Q: The target is a DUF3805 domain-containing protein from Gammaproteobacteria, possibly a single domain of it: MTTANHPLWTAHCPQDWVMETDEDSVLLYDPDNGVGTLEISCFCKEDGSTTAEELLDLAADTIASGARRMDVNLGGMDGLLFFYTEEGMAWKEWYLAAGSCIFFITYDCPEELEGAEDDELVEIIGSLKIK

The starting binder is a nanobody: QVQLQESGGGLVQAGGSLRLSCAASGRFSSRFVVGWFRQAPGKEREFVAAIVGFTGLTNYADSVKGRFTISRDNAKNTVYLQMNSLKPEDTAVYYCAAKRSIARSYRYSYWGQGTQVTVSS

The predicted pose of the binder on its target:
Amino acid sequence: MTTANHPLWTAHCPQDWVMETDEDSVLLYDPDNGVGTLEISCFCKEDGSTTAEELLDLAADTIASGARRMDVNLGGMDGLLFFYTEEGMAWKEWYLAAGSCIFFITYDCPEELEGAEDDELVEIIGSLKIK
Amino acid sequence: QVQLQESGGGLVQAGGSLRLSCAASGRFSSRFVVGWFRQAPGKEREFVAAIVGFTGLTNYADSVKGRFTISRDNAKNTVYLQMNSLKPEDTAVYYCAAKRSIARSYRYSYWGQGTQVTVSS
Repeated sequence: MTTANHPLWTAHCPQDWVMETDEDSVLLYDPDNGVGTLEISCFCKEDGSTTAEELLDLAADTIASGARRMDVNLGGMDGLLFFYTEEGMAWKEWYLAAGSCIFFITYDCPEELEGAEDDELVEIIGSLKIK
Repeated sequence: QVQLQESGGGLVQAGGSLRLSCAASGRFSSRFVVGWFRQAPGKEREFVAAIVGFTGLTNYADSVKGRFTISRDNAKNTVYLQMNSLKPEDTAVYYCAAKRSIARSYRYSYWGQGTQVTVSS
């Protein structure tokens, strides 16, 4: 494991994974042996904590689509995880509350390879810390 | 559909300030993300800052954090970029952009025409 270092947060990720900036987010993936792409973005308030109601509002489109969802706690962050398939790709979406910040995270891979990187995903996401 | 119009660009000396405005028309929701990007001559367009709908949730590029502040006026449906302590490196065309949600499946797809900011030394 090595450290993915962003101005707002850190995470541990596998040695073979690379970190790239994409618009307002960061992509993490293994370019040689990986099957999917993890995307992380983080938005923060100046004051106050994020609430469960805010997570639900931000996820409203995914909820309306009927995606399967779970309540989760990863790295001490409470939130929501959604699963769905779209155009041959398996998708996961996480909305995680981190004090005054929200992590919005997605992962996609070919549907037939779903689950192949789950252990890595849980380890990376569970290691997220706001600086 | 959302249409975006920037204003407030101009010429300013290093150390000075400018405030850019992005007036939005059309339908917004609490999930719309409005961001600012910039493009200097010969460089790729880069992310500057973003704000999520009416929530006060923001994200800043490292190069502008602490100097720039993104905000919005809900009554006017307008997003602002307050740029303080400007440097010659901030010289660029600044674009307002929007996407329907923070979800990865929604990319910044609504773009303004851009406004020039020039910072002289």

Where do they meet?

A: Binder CDR2 lies along the target strand carrying F43 and C44, and CDR1 meets the helix bearing target D57, L58 and D61. CDR3 reaches from target F104 and W91 to the acidic stretch of target D22, E23 and D24. All structures and outcomes here are computed, not measured. Numbering is sequential along each chain, rather than by an antibody scheme. Each round makes substitutions in the incumbent, the best binder so far, and is judged against it.

Q: In CDR2, T55 only grazes target K45. What does T55F do?

A: It is predicted to be very helpful and gives a new incumbent. The ring rests against target E53, E54 and D57, and binder V52 and L57 gain contact with target L58. The larger side chain probably covers helix surface that threonine cannot reach.

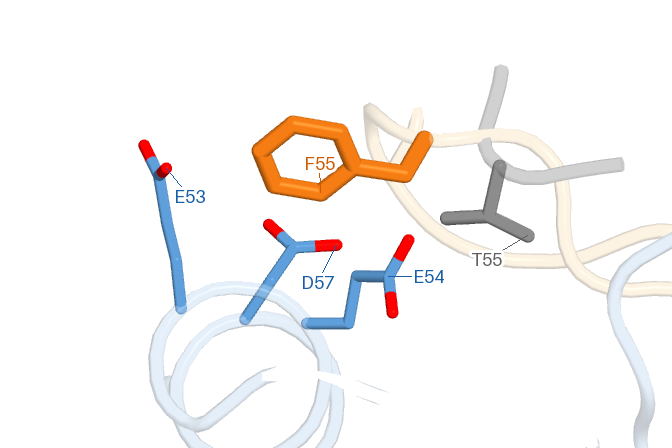
T55F beside target E53, E54 and D57, with the old side chain gray, the new one orange and target residues blue. The close-ups each come from a single predicted structure, whose polar contacts are dashed; the text counts only contacts that most of the models share.

Q: What about V33D+I102E? Binder V33 in CDR1 and I102 in CDR3 both touch target F43, and the isoleucine also meets target F104.

A: The pair is predicted to be very harmful, leaving no reliable pose. Burying carboxylates against aromatic rings on an already acidic target is likely costly, though either substitution could be responsible.

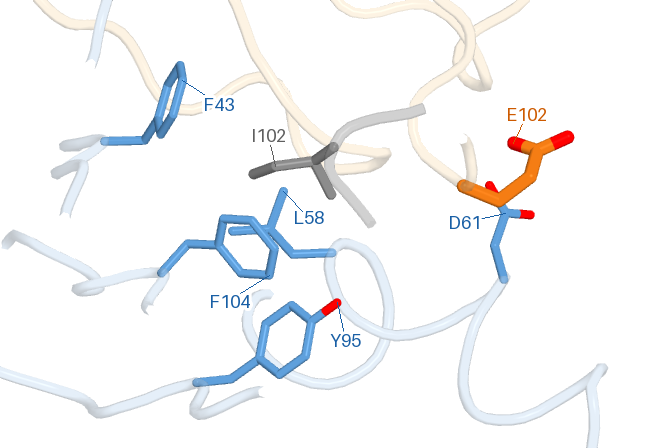
I102E laid onto the earlier pose, with target F43, L58, D61, Y95 and F104.

Q: Binder L57 lies against target F43, C44, K45 and L58, while Y108 in CDR3 contacts and hydrogen-bonds to target E23 and D24. How does L57S+Y108S fare?

A: The prediction is that it is severely harmful. The binder finds no convincing placement, perhaps because serines leave gaps in separate parts of the interface at once.

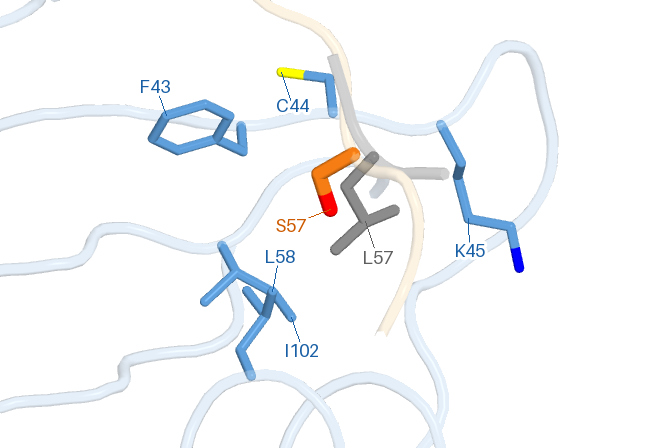
L57S overlaid on the earlier pose, near target F43, C44, K45, L58 and I102.

Q: And V52T+S105T? V52 in CDR2 touches target F43 and L58. S105 in CDR3 hydrogen-bonds to target E39 and T106 and rests on target W91.

A: Modest as they look, together they are predicted to be highly harmful, and the pose becomes uncertain. A hydroxyl at 52 may suit its greasy surroundings poorly, or the added methyl at 105 may crowd the hydrogen bonds.

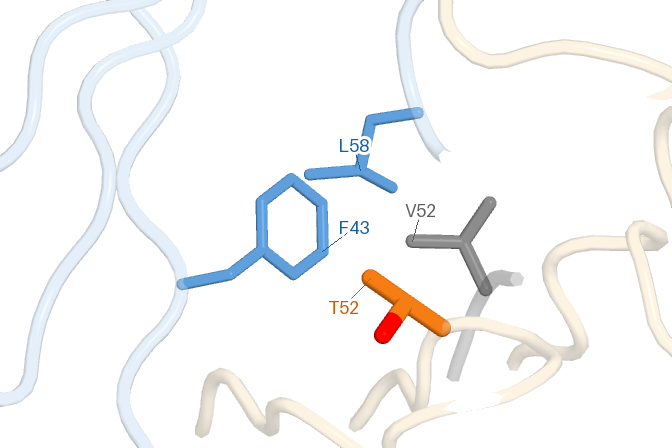
V52T with target F43 and L58.

Q: R31 in CDR1 forms a salt bridge with target D61, and S101 in CDR3 hydrogen-bonds to that aspartate. What happens with R31K+S101T?

A: This is predicted to be very harmful. Binder K31 touches target A60 instead, and T101 only brushes target D61. Losing both polar links is a plausible cause, so keeping the charge and the hydroxyl appears insufficient.

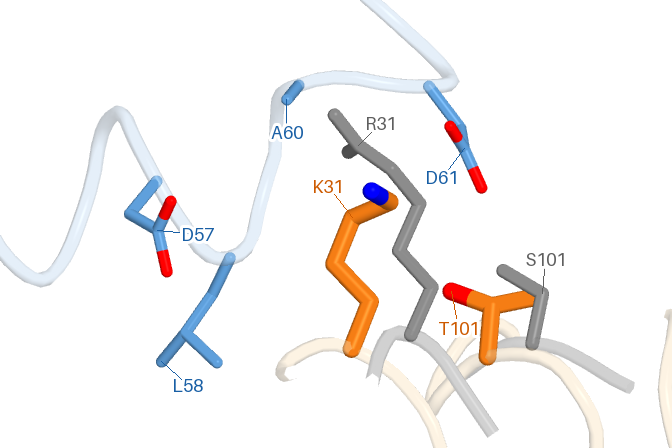
R31K+S101T with target D57, L58, A60 and D61.

Q: Does Y108W alone change things, given the tyrosine's hold on target E23 and D24?

A: Yes, it is predicted to be strongly harmful. Tryptophan hydrogen-bonds to target E23 but loses target D24, and binder S105 loses its bond to target E39. Tyrosine's shape and hydroxyl seem to fit this loop particularly well.

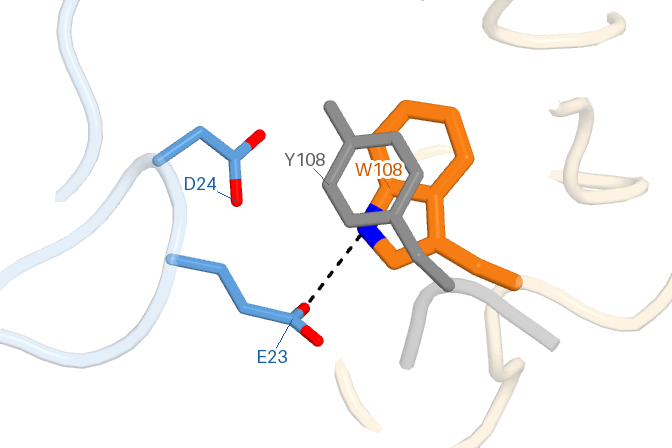
Y108W with target E23 and D24.

Q: L57G removes the side chain lying on target F43, C44, K45 and L58. What follows?

A: In this incumbent it is predicted to be very harmful. Glycine makes no lasting contact and the pose shifts, with binder F55 moving onto target F43 and K45 and binder V52 leaving target L58. With these neighbours, the leucine apparently helps hold CDR2 in place.

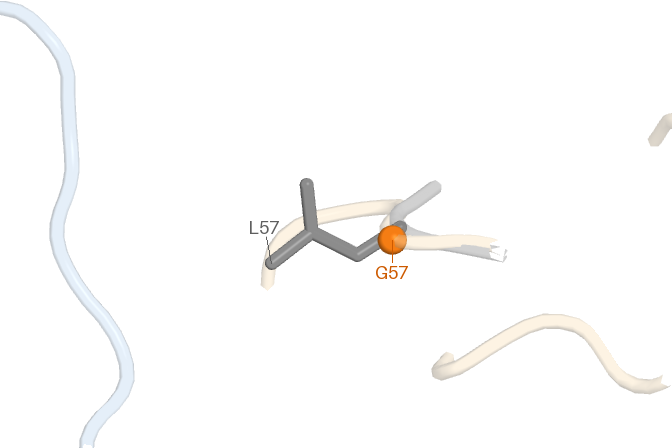
L57G with the old binder laid onto the new pose, where no target residue is near enough to draw.

Q: What of R31Y+G53P? Binder R31 pairs with target D61, and G53 in CDR2 skims target D57 and L58.

A: That combination is predicted to be highly harmful. Neither new residue keeps steady contact, and binder F54 loses its backbone hydrogen bond to target D57. The missing salt bridge could explain it, as could proline constraining the loop.

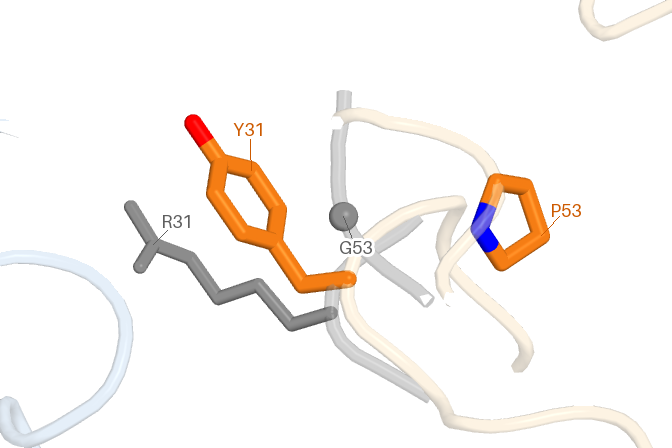
R31Y+G53P with the old binder laid onto the new pose and no target residue within drawing range.

Q: Binder V52 touches target F43 and L58, and binder S101 hydrogen-bonds to target D61. How about V52L+S101L?

A: The pair is predicted to be helpful and joins F55 in the incumbent. L52 keeps valine's contacts and adds target I102, while L101 gives up the hydrogen bond to settle against target L58, Y95 and F104. Fuller coverage of this hydrophobic patch is the likely gain, though the credit cannot be divided.

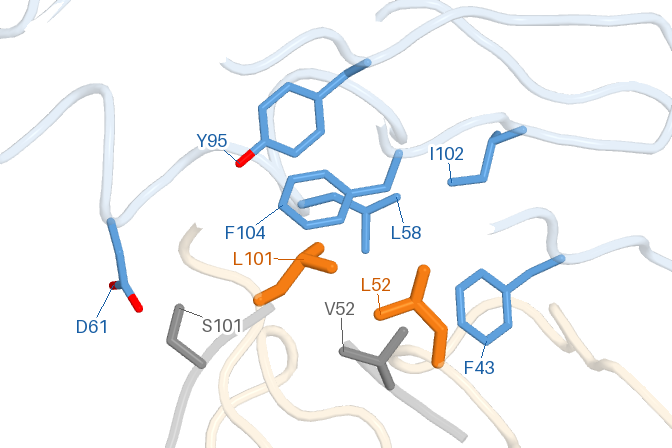
V52L+S101L with target F43, L58, D61, Y95, I102 and F104.

Q: In CDR3, Y106 touches target E39, S41 and F104, hydrogen-bonding to the serine, and R107 pairs with target E39. What does Y106E+R107Y do?

A: It is predicted to be very harmful. Binder E106 has no stable contact, and Y107 scarcely reaches target D22 and E23. Adding a negative charge and removing a positive one probably both work against this acidic surface.

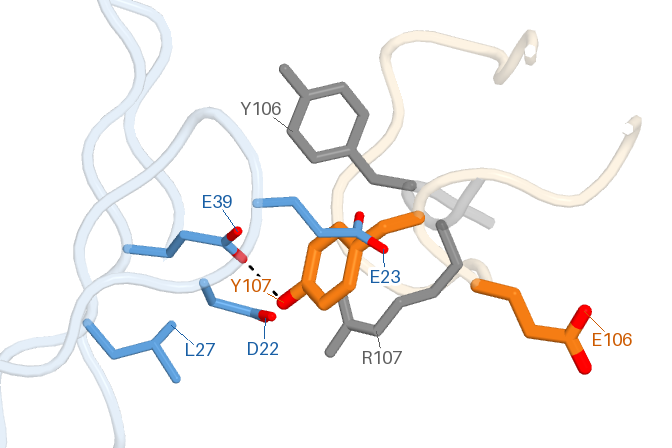
Y106E+R107Y with the old binder laid onto the new pose, near target D22, E23, L27 and E39.

Q: T58 in CDR2 bonds to the backbone of target C44 through both its backbone and its hydroxyl. A103 in CDR3 nestles against target W91, E93 and T106. And T58Y+A103M?

A: These are predicted to be harmful, though less drastically. Binder Y58 keeps only the backbone bond, and M103 loses alanine's contacts and just grazes target F104. Methionine may be too large for that niche, and the lost hydroxyl bond may also matter.

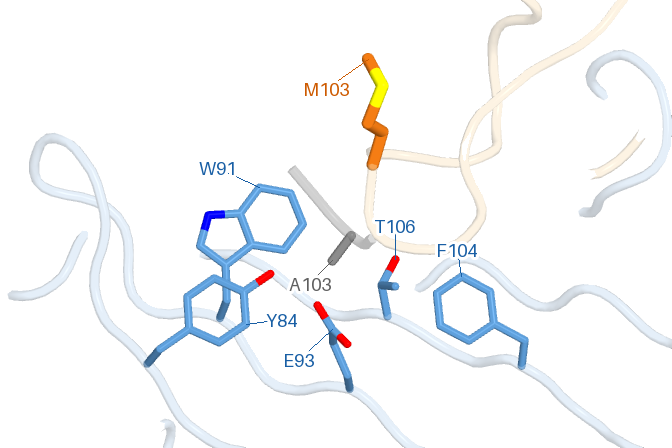
A103M with target Y84, W91, E93, F104 and T106.

Q: What about R107K by itself, replacing the arginine paired with target E39?

A: It is predicted to be harmless but no improvement, so the arginine stays. Lysine pairs with target D22 instead, suggesting that a positive charge here can use different acidic partners.

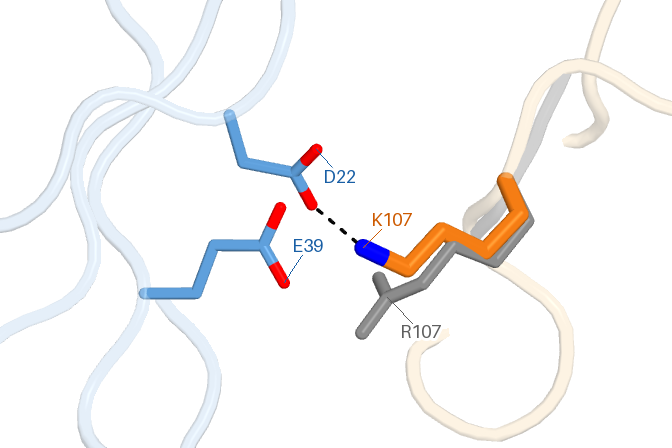
R107K with target D22 and E39.

Q: Binder L57 now touches target F43, C44, K45 and I102, and Y106 still meets target E39, S41 and F104. How does L57G+Y106N come out?

A: Together they are predicted to be helpful, and both are carried forward. Binder N106 hydrogen-bonds to target E39 and S41, while G57 makes only faint contact. Binder R31 gains hydrogen bonds to target T62, Y95 and the L58 backbone, and binder F55 now lies by target F43 and K45. Glycine hurt earlier, so context evidently matters: L52 and L101 may now supply the packing, or N106 may outweigh the loss.

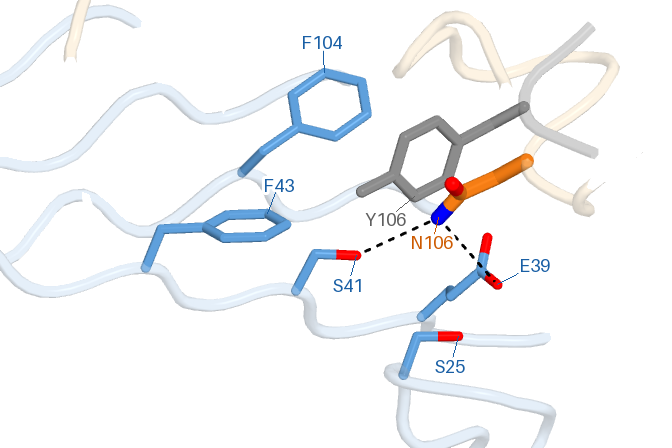
Y106N with target S25, E39, S41, F43 and F104.

Q: Binder R107 now forms salt bridges with target D22 and E23, and Y108 holds target E23 and D24. What is expected of R107W+Y108V?

A: It is predicted to be severely harmful, with no dependable pose. Removing both the charge and the tyrosine hydroxyl probably undoes the grip on this acidic stretch.

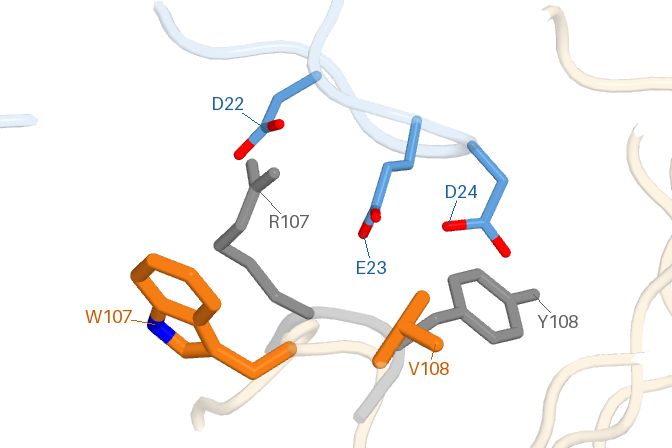
R107W+Y108V laid onto the earlier pose, with target D22, E23 and D24.

Q: R100 in CDR3 has a salt bridge with target D61. What does R100V do?

A: The swap is predicted to be harmless, without a gain, and is not adopted. Valine has no steady contact, so this salt bridge seems to add little, perhaps because binder R31 also pairs with target D61.

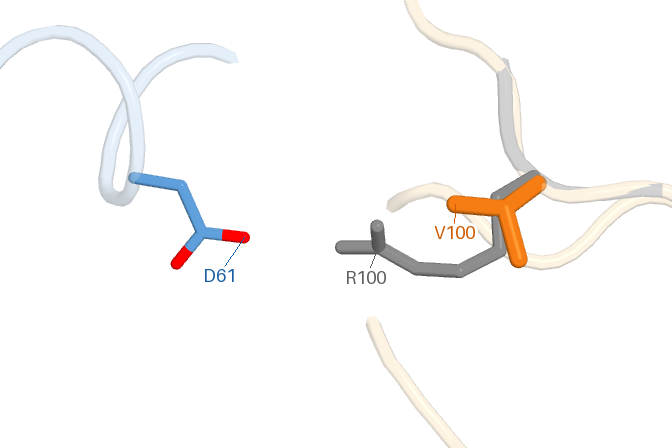
R100V with target D61.

Q: Binder R31 engages target L58, D61, T62 and Y95, while F55 sits among target F43, K45, T50, E54, C101 and I102. And R31T+F55Y?

A: The two are predicted to be very harmful, and no trustworthy pose emerges. Threonine is likely too short to replace arginine's network, and a hydroxyl at 55 may fit poorly.

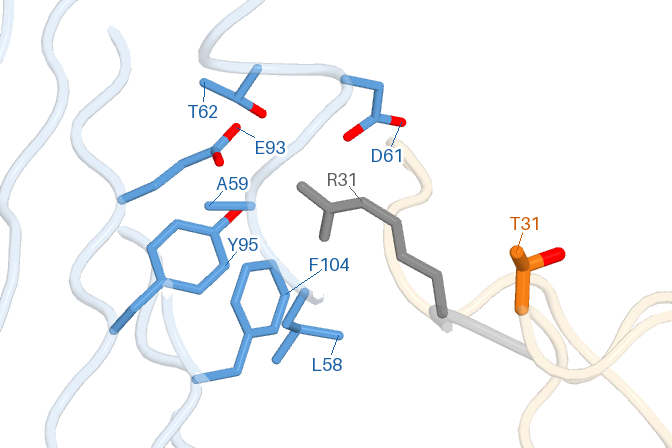
R31T overlaid on the earlier pose, with target L58, A59, D61, T62, E93, Y95 and F104.

Q: Binder L52 touches target F43 and L58, and G57 skims target F43, C44 and K45. How does L52I+G57Y fare?

A: It is predicted to be harmful. Binder I52 keeps leucine's partners, and Y57 packs broadly, hydrogen-bonding to target K45, T50 and E54. However, binder S30 loses target D57, and R31 loses its bond to the target L58 backbone. The contacts do not clearly explain the result, though Y57 may compete for the surface that F55 uses.

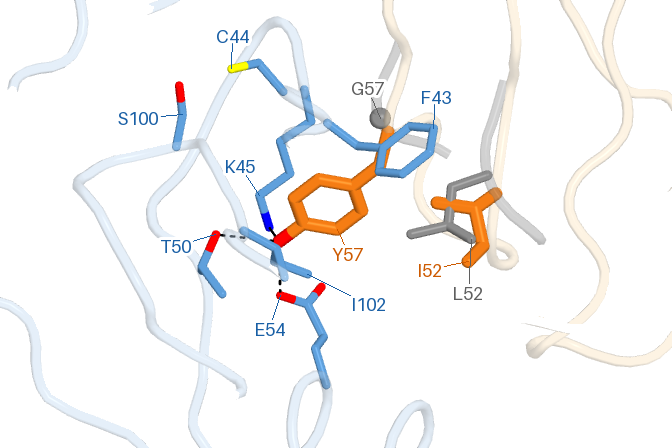
L52I+G57Y with target F43, C44, K45, T50, E54, S100 and I102.

Q: R104 in CDR3 lies on target W91, hydrogen-bonds to target Y84 and pairs with target E86. What about R104G?

A: On its own it is predicted to be very harmful. Glycine hardly reaches target Y84 or E86, and CDR1 loses contacts with the helix. The arginine probably anchors this edge through both charge and packing, and glycine may also loosen the loop.

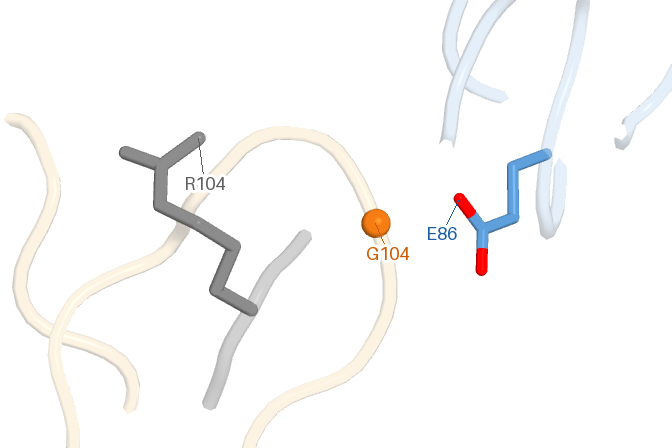
R104G with the old binder laid onto the new pose, near target E86.

Q: Which design is best overall?

A: The one carrying V52L+T55F+L57G+S101L+Y106N, predicted to be far better than the start, with a confidently modelled interface: QVQLQESGGGLVQAGGSLRLSCAASGRFSSRFVVGWFRQAPGKEREFVAAILGFFGGTNYADSVKGRFTISRDNAKNTVYLQMNSLKPEDTAVYYCAAKRLIARSNRYSYWGQGTQVTVSS

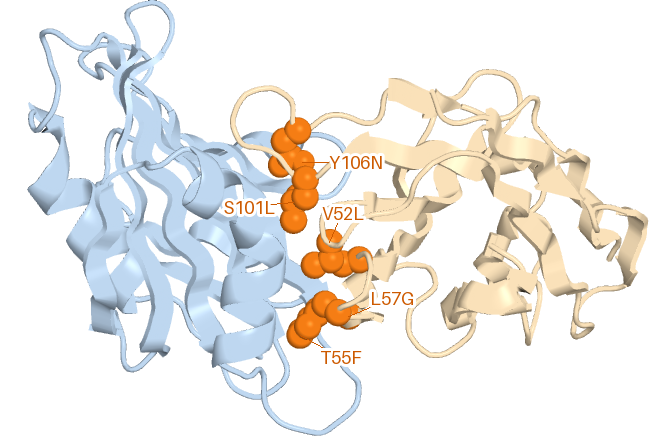
The whole final complex, with the target pale blue, the binder pale orange and side chains that differ from the start as orange spheres.

Q: What does this target want from a binder?

A: The predictions favor hydrophobic side chains over the patch around target F43, L58, I102 and F104. Phenylalanine at binder 55 is the clearest single gain, and leucines at 52 and 101 help as a pair.

Around that patch, they favor positive and hydrogen-bonding groups on the binder: R31 for target D61, R104 for target E86, arginine or lysine at 107 for the acids around target D22, and Y108 for target E23 and D24. Binder R100 appears dispensable. The best design also keeps T58 bonded to the target C44 backbone and a small residue at 103, and it has N106 together with G57, a glycine that is harmful alone in an earlier setting.

They argue against adding acidic residues, putting polar groups on the hydrophobic patch, and replacing binder R31, R104 or Y108, although the evidence on acids, polar groups and R31 comes only from paired substitutions. Neither a similar side chain nor extra contacts guarantees a better predicted fit.